# Side-chain swaps in a minibinder against a probable Kef-type transport system accessory protein

Target sequence, possibly one domain of the protein: MPVRESDLPNVGRKYELDLAAGGRLSVVIGHDGTRTLYRQRDAGEDAERVAELTGEEARQFGAVLGGAYFQPAESETADVPVGDARIEWYDVTADSPLAGNSVGHSAIRAETGATLLAIQRGSDTIANPGAGEVIEAGDVLVTLGTRDEQRELQQRVNKDSDA

Starting minibinder, 65 residues: GLERIMARYRRQFNAQQEQKLRELVAAGSGNALEEFIEYFAVQFRRFNRFMAWLEREYNRAMRRQ

This is the structural model for those sequences.
């Protein structure tokens, strides 16, 4: 949902964001550069003042919220391969090589590097499925992986590599 | 139509989850992926309940026309 912007004469400008999980966040940026944050738990509720930030505080925390700061991982353990990871959803068709196989036997992680986050089966949700869970035709696989990992997975889920 | 609306919400949901993952990585947790998997499980169930509600409300509205 897009950010809504409105002018508040003699005060500043207001920006509102409706949240996917429900409720609304708002900020009023005054002509003096202060930012006042509000939240509404439900659309019909009064806005609750959360905090007031200086412009500098808003820039600093905004950078955190926007993902501009990363701590380098300098570890002997393998780095978590999630820096450019994305979530993709794949329909499992009846002719998919994965249909009828357990999660463990599909070897999604071992073959592609991608992580299977969930299976959506009609109105049912199977989050963090175990290795024994059987993938069925009609399922939607919700996966996490880099662009290359997702490309590899797509080819295995959809037998369209013969195209 | 309903498919276009649902696709938009799905894209927004994906972006939000991806951002949360970047936050966990930036926090320097050695188990960011494991933490994300647990977080995602909760959010995905909530999202699916919302999407199911949206579908029912859309279909109800279309029957009234």
């Amino acid at each position: 949902m897009p950010v809504r912007e409105s002018d508040l004469p003699n005060v500043g400008r207001k920006y509102e964001l409706d949240l996917a999980a429900g409720g609304r966040l708002s900020v009023v940026i005054g002509h003096d550069g202060t930012r006042t944050l509000y939240r509404q738990r439900d659309a019909g509720e009064d806005a609750e003042r959360v905090a007031e930030l200086t412009g500098e505080e808003a820039r600093q925390f905004g950078a955190v919220l926007g993902g501009a700061y990363f701590q380098p991982a300098e570890s002997e353990t393998a780095d978590v391969p999630v820096g450019d990871a994305r979530i993709e959803w794949y329909d499992v068709t009846a002719d998919s090589p994965l249909a009828g196989n357990s999660v463990g036997h599909s070897a999604i992680r071992a073959e592609t590097g991608a992580t299977l986050l969930a299976i959506q089966r009609g109105s049912d949700t199977i989050a963090n499925p175990g290795a024994g869970e059987v993938i069925e035709a009609g399922d939607v696989l919700v996966t996490l992986g880099t662009r290359d990992e997702q490309r590899e997975l797509q080819q295995r889920v959809n037998k369209d590599s013969d195209a | 139509g309903l498919e276009r609306i649902m696709a938009r919400y799905r894209r927004q949901f994906n972006a939000q989850q991806e951002q949360k993952l970047r936050e966990l990585v930036a926090a320097g947790s050695g188990n960011a992926l494991e933490e994300f998997i647990e977080y995602f499980a909760v959010q995905f169930r909530r999202f699916n309940r919302f999407m199911a509600w949206l579908e029912r409300e859309y279909n109800r509205a279309m029957r009234r026309q």

The site lies mainly on the target's strands, where hydrophobic Ile87, Trp89, Leu117, Val142 and Leu144 sit alongside polar Gln120 and Thr125. The binder lays two helices against this surface. All structures and binding effects described here are computed, and none is measured. Each design makes one swap in the parent sequence, meaning the best sequence so far.

## 1. Asn14Trp

Binder Asn14, in helix 1, rests against target Ile87 and hydrogen-bonds to its backbone and to Trp89. What happens with tryptophan here?

The swap is computed to be highly unfavorable, and no reliable binding pose emerges. A bulky indole probably cannot fit where the small amide does or reproduce its hydrogen bonds.

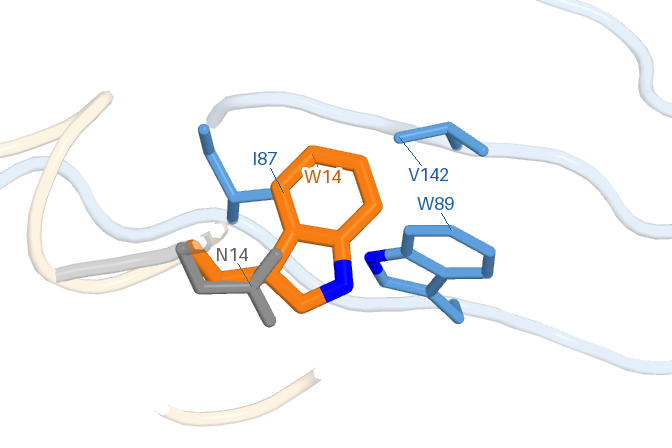
Asn14Trp laid onto the parent's pose, with the old side chain gray, the new one orange, and target Ile87, Trp89 and Val142 blue. Only one of the repeated predictions is pictured each time, with dashes for its possible hydrogen bonds; the text follows the consensus of the predictions, so the two can differ.

## 2. Gln12Phe

Gln12, in the binder's first helix, has no steady contact with the target. How does phenylalanine fare in its place?

It is expected to hurt badly. The binder can no longer be placed with confidence, and the parent's contacts do not explain why.

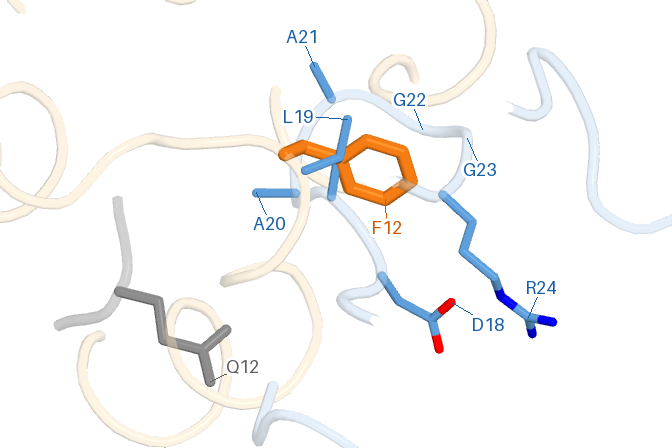
Gln12Phe laid onto the parent's pose, with target residues Asp18 through Arg24.

## 3. Arg10Asn

Binder Arg10, in helix 1, lies against target Trp89. What follows from swapping it for asparagine?

The modelled interaction gets much weaker, with no dependable pose. Arginine's long chain and flat guanidinium group suit an aromatic surface, which asparagine may be too short to reach.

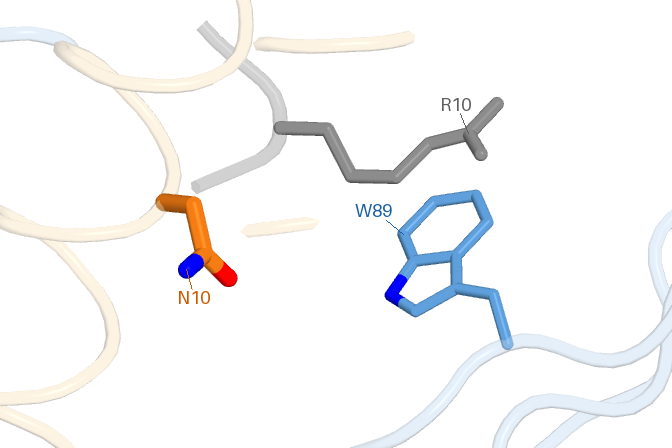
Arg10Asn superimposed on the parent's pose, beside target Trp89.

## 4. Arg46Gln

In helix 2, binder Arg46 makes no consistent target contact. Does a neutral glutamine change anything?

This swap is computed to be favorable, and it enters the parent sequence. The pose shifts, but Gln46 also lacks a steady partner, so direct contacts do not account for the gain. Removing a positive charge from an arginine-rich binder might act indirectly.

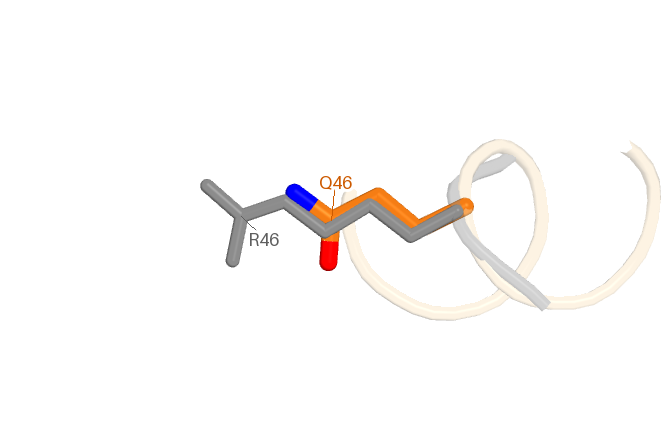
Arg46Gln with the old binder laid onto the new pose and no target residue near enough to draw.

## 5. Arg10Trp

Binder Arg10 leans on target Trp89 from helix 1. How does an aromatic tryptophan compare?

The swap is expected to hurt, so arginine stays. Trp10 still meets Trp89, and binder Ile37 gains contact with target Thr115 as the pose moves. However, binder Asn14 loses its hydrogen bonds to Ile87 and Trp89, and binder Phe47 leaves Trp89. The large ring appears to keep its own contact at the expense of others.

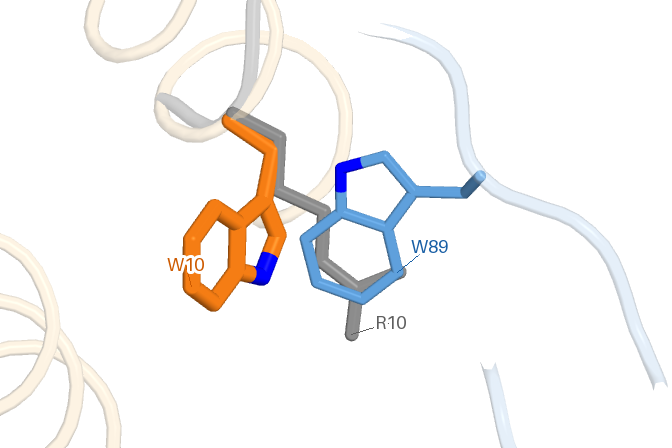
Arg10Trp beside target Trp89, with the old binder laid onto the new pose.

## 6. Leu21Tyr

Leu21, in binder helix 1, touches target Leu144. What does tyrosine do here?

The modelled interaction gets stronger, and Tyr21 joins Gln46 in the parent sequence. The ring keeps the Leu144 contact and also reaches Ala85 in a target loop. This broader packing seems to outweigh the loss, in the shifted pose, of binder Asn14's hydrogen bond to the Ile87 backbone.

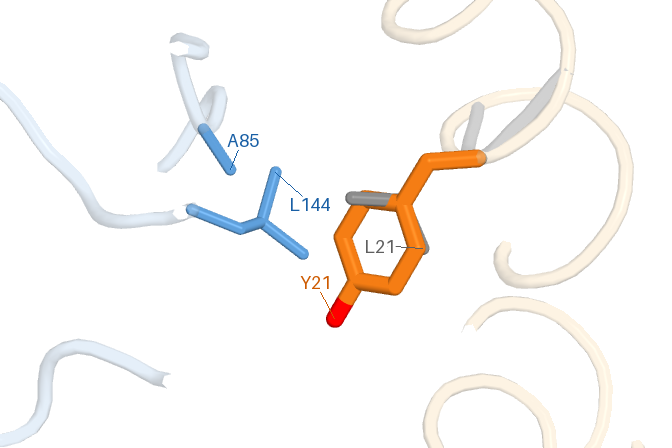
Leu21Tyr with target Ala85 and Leu144, the old binder overlaid on the new pose.

## 7. Phe36Lys

Binder Phe36, in helix 2, sits against target Leu117 and Leu144. What is the effect of lysine?

It is computed to be strongly unfavorable, leaving no trustworthy pose. The likely cost is the loss of a broad hydrophobic ring, compounded by placing a charge against leucines that cannot compensate for it.

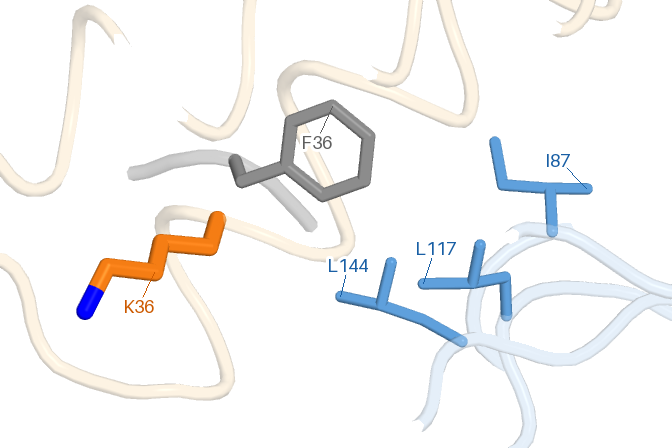
Phe36Lys laid onto the parent's pose, with target Ile87, Leu117 and Leu144.

## 8. Phe40Val

One turn along helix 2, binder Phe40 contacts target Ile87, Leu117 and Val142. How does valine, also hydrophobic, perform?

With valine, the modelled interaction gets weaker. Val40 reaches only Leu117. The binder also moves, so that its Phe44 gains target Leu117 but loses Trp89 and Thr125. Valine probably lacks the volume to fill this space.

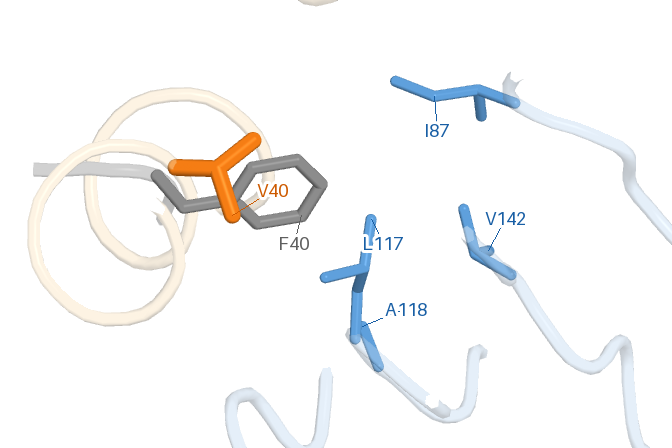
Phe40Val with target Ile87, Leu117, Ala118 and Val142.

## 9. Glu18Asp

Binder Glu18, in helix 1, lies along target Arg86 and Ile87 and hydrogen-bonds to the Ile87 backbone. What if aspartate carries the same charge on a shorter chain?

The swap is expected to hurt greatly. Asp18 keeps the hydrogen bond and the Arg86 contact but no longer packs against Ile87, which binder Phe36 now touches. Holding that bond with a shorter side chain may pull the binder into a poorer position.

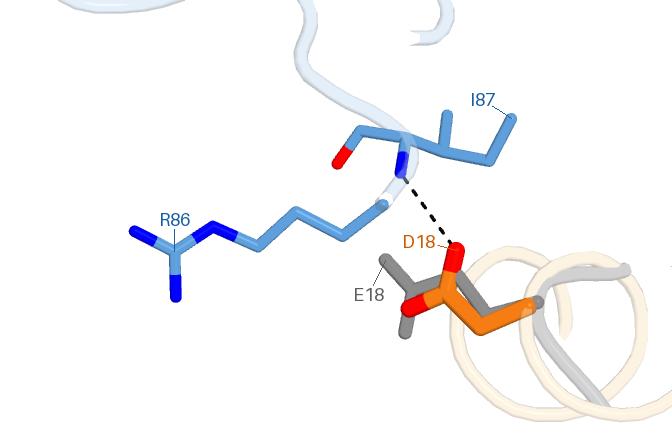
Glu18Asp with target Arg86 and Ile87, the old binder laid onto the new pose.

## 10. Glu18Arg

The parent sequence still has Glu18 against target Arg86 and Ile87. How does a long, positive arginine fare?

It is computed to be unfavorable, though less so than aspartate. Arg18 touches target Ala85 and bonds to its backbone, while binder Phe40 loses Ile87 in the altered pose. The new charge sits close to Arg86, so repulsion probably adds to the cost of leaving Ile87. Together, these variants suggest that both length and charge matter.

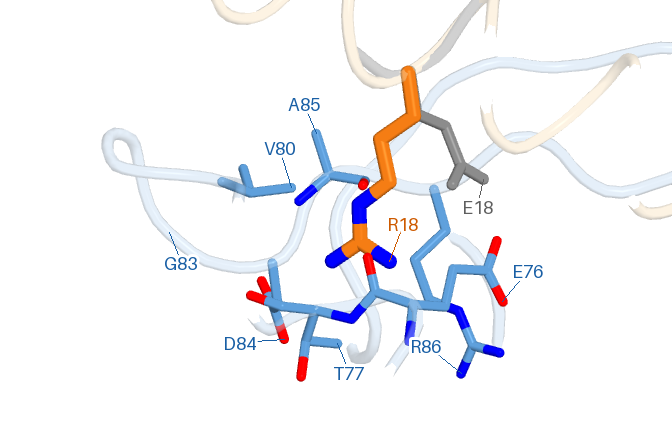
Glu18Arg near target Asp84, Ala85 and Arg86, with the old binder overlaid on the new pose.

## 11. Asn48Gln

Binder Asn48, in helix 2, hydrogen-bonds to target Gln120 and Thr125. What comes of lengthening the amide to glutamine?

The modelled interaction is about the same, and the parent sequence stands. The pose shifts, and Gln48 bonds to Gln120 alone, which suggests that the bond to Thr125 contributes little.

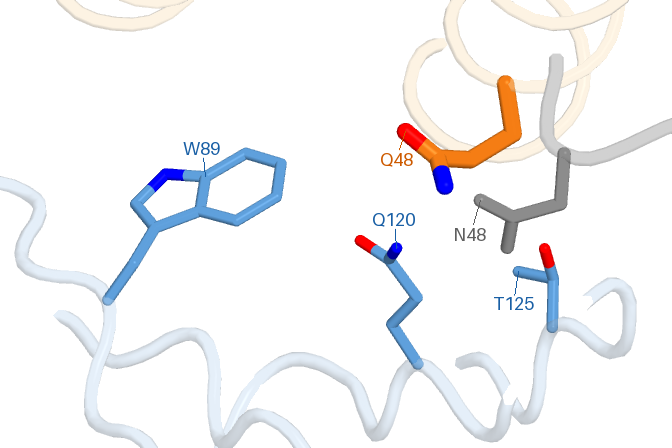
Asn48Gln with target Trp89, Gln120 and Thr125.

## 12. Ala15Glu

Ala15, in binder helix 1, has no regular partner on the target. Does an acidic side chain matter here?

The swap is computed to be roughly neutral and is not kept. Glu15 finds no steady partner either, and its charge is presumably accommodated by water.

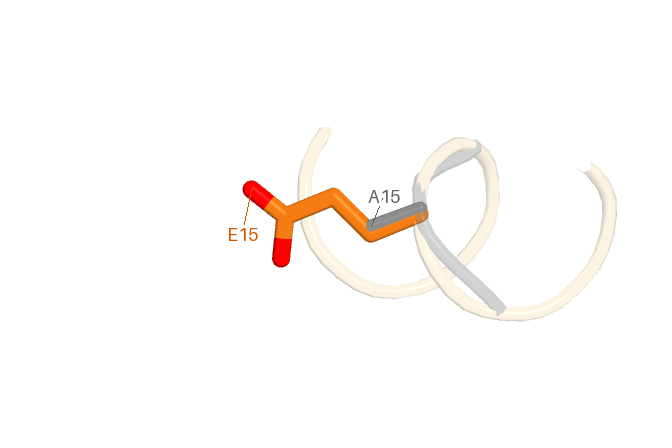
Ala15Glu with the old binder laid onto the new pose and no target residue within drawing range.

## 13. Phe36Thr

Binder Phe36 spans target Leu117 and Leu144 from helix 2. What happens with a small, uncharged threonine?

The modelled interaction gets far weaker. Thr36 has no lasting target contact. In the shifted pose, binder Asn14 regains its bond to the Ile87 backbone and binder Phe40 reaches target Ala118, but these do not compensate. Since lysine and threonine both fare badly, the missing hydrophobic ring is the likely common cause.

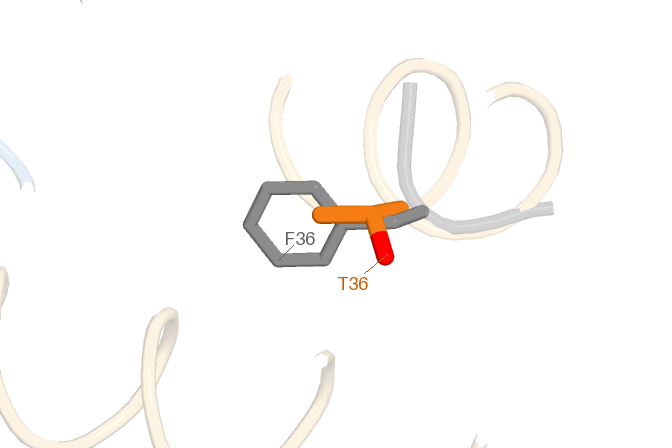
Phe36Thr with the old binder overlaid on the new pose and no target residue close enough to show.

## 14. Gln17Lys

Binder Gln17, in helix 1, rests on target Ile87. How does lysine compare?

Lysine is expected to hurt. The pose changes, and Lys17 only grazes Ile87. Its charged tip may favor water over this hydrophobic surface more strongly than a neutral amide does.

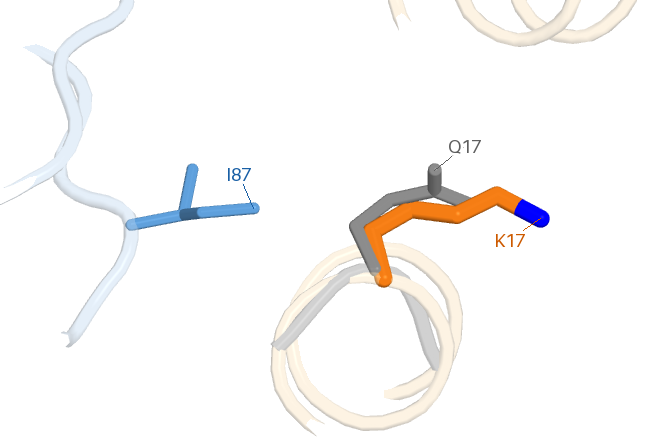
Gln17Lys beside target Ile87, with the old binder laid onto the new pose.

## 15. Arg22Met

In the parent sequence, Arg22 of helix 1 forms a salt bridge with target Asp84. What does uncharged methionine do?

The swap is expected to make little difference, so Arg22 remains. The binder shifts, and Met22 holds no steady contact. The salt bridge is apparently worth little, as is common when water competes for the charges.

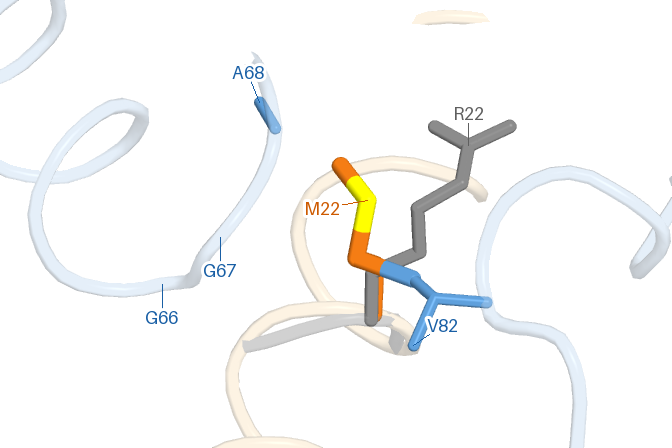
Arg22Met with target Gly66, Gly67, Ala68 and Val82, the old binder overlaid on the new pose.

## 16. Gln16Glu

Binder Gln16, in helix 1, does not consistently touch the target. What results from turning its amide into an acid?

The modelled interaction is essentially unchanged, and the swap is not carried forward. Glu16 likewise has no stable target contact, which probably explains the tolerance.

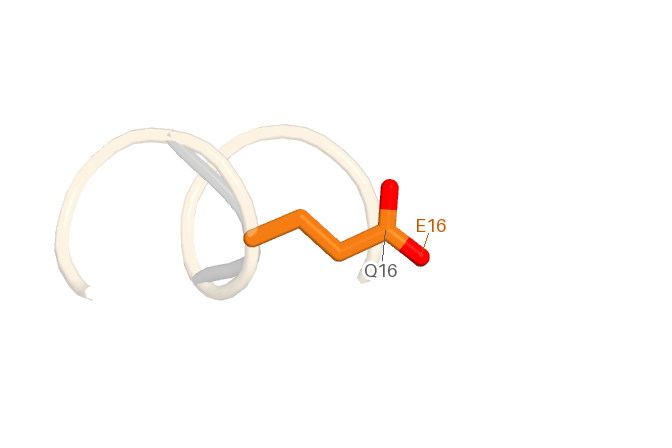
Gln16Glu with the old binder laid onto the new pose and no target residue near enough to appear.

## 17. Asn48Met

Binder Asn48 still hydrogen-bonds to target Gln120 and Thr125 from helix 2. What happens with a nonpolar methionine?

It is expected to help, and Met48 enters the parent sequence. It packs against target Trp89 and Gln120, and the adjusted pose lets binder Arg45 bond to the Thr125 backbone. Because the longer glutamine brings no gain, the benefit probably comes from nonpolar packing on Trp89 more than from length alone.

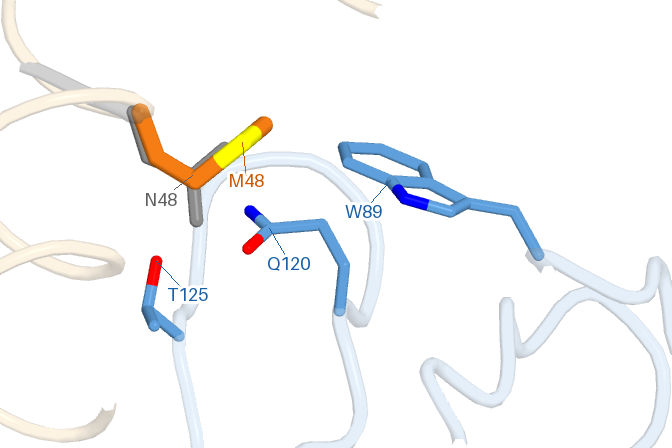
Asn48Met with target Trp89, Gln120 and Thr125, the old binder laid onto the new pose.

## 18. Gln19Ala

Gln19, in binder helix 1, lacks a steady target contact. What is the effect of trimming it to alanine?

The swap is computed to be about neutral, and the parent sequence is retained. Ala19 also has no regular partner. The pose shifts and binder Arg45 loses its bond to the target's Thr125 backbone, suggesting that this bond is a minor contributor.

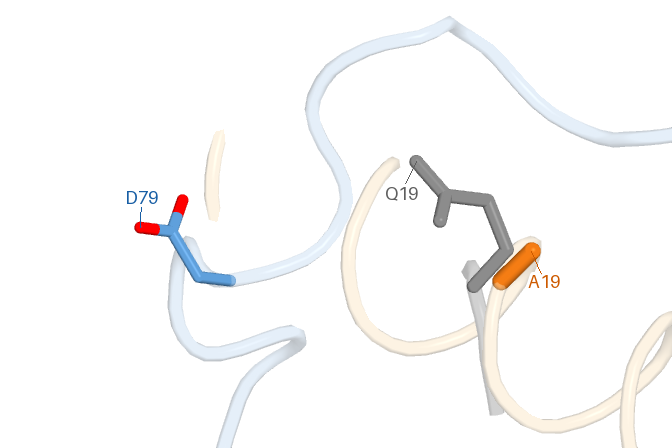
Gln19Ala with target Asp79.

## The best design and what the target wants

The best design carries Leu21Tyr, Arg46Gln and Asn48Met, and its modelled interaction is far stronger than that of the start.

Its sequence: GLERIMARYRRQFNAQQEQKYRELVAAGSGNALEEFIEYFAVQFRQFMRFMAWLEREYNRAMRRQ

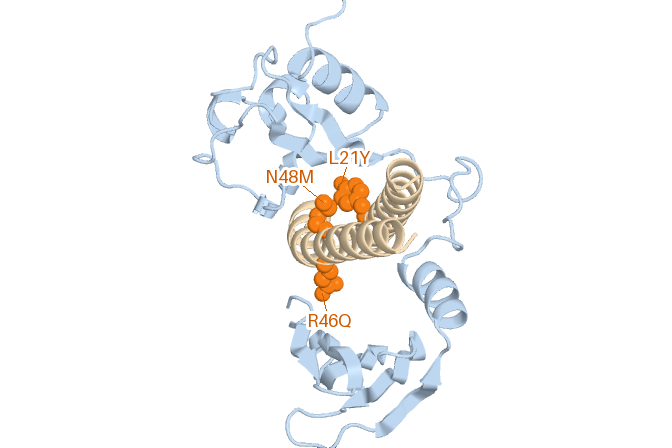
The whole final complex, with the target pale blue, the binder pale orange, and the side chains from Leu21Tyr, Arg46Gln and Asn48Met as orange spheres.

The predictions favor large hydrophobic side chains across the target's strands. On binder helix 2, Phe36 covers target Leu117 and Leu144, Phe40 covers Ile87, Leu117 and Val142, and Met48 reaches Trp89. Binder Phe44 and Phe47 also meet Trp89, though no swap tests them. Glutamine is preferred to arginine at position 46, for reasons the contacts leave open.

On helix 1, the predictions favor a close match of shape and polarity. Binder Arg10 lies on target Trp89, the small amide of Asn14 hydrogen-bonds to that ring, and neutral Gln17 rests on Ile87. Binder Glu18 has the length and charge to bond to the Ile87 backbone while forming a salt bridge with Arg86, and aromatic Tyr21 spans target Ala85 and Leu144.

Binder positions 15, 16, 19 and 22 tolerate the swaps tried. The predictions argue against shrinking the rings at 36 and 40, placing lysine at 17 or 36, shortening Glu18 or reversing its charge, and putting asparagine at 10. They also disfavor bulky aromatics at 10, 14 and even 12, whose glutamine has no steady contact at the start but touches target Ala68 in the final complex.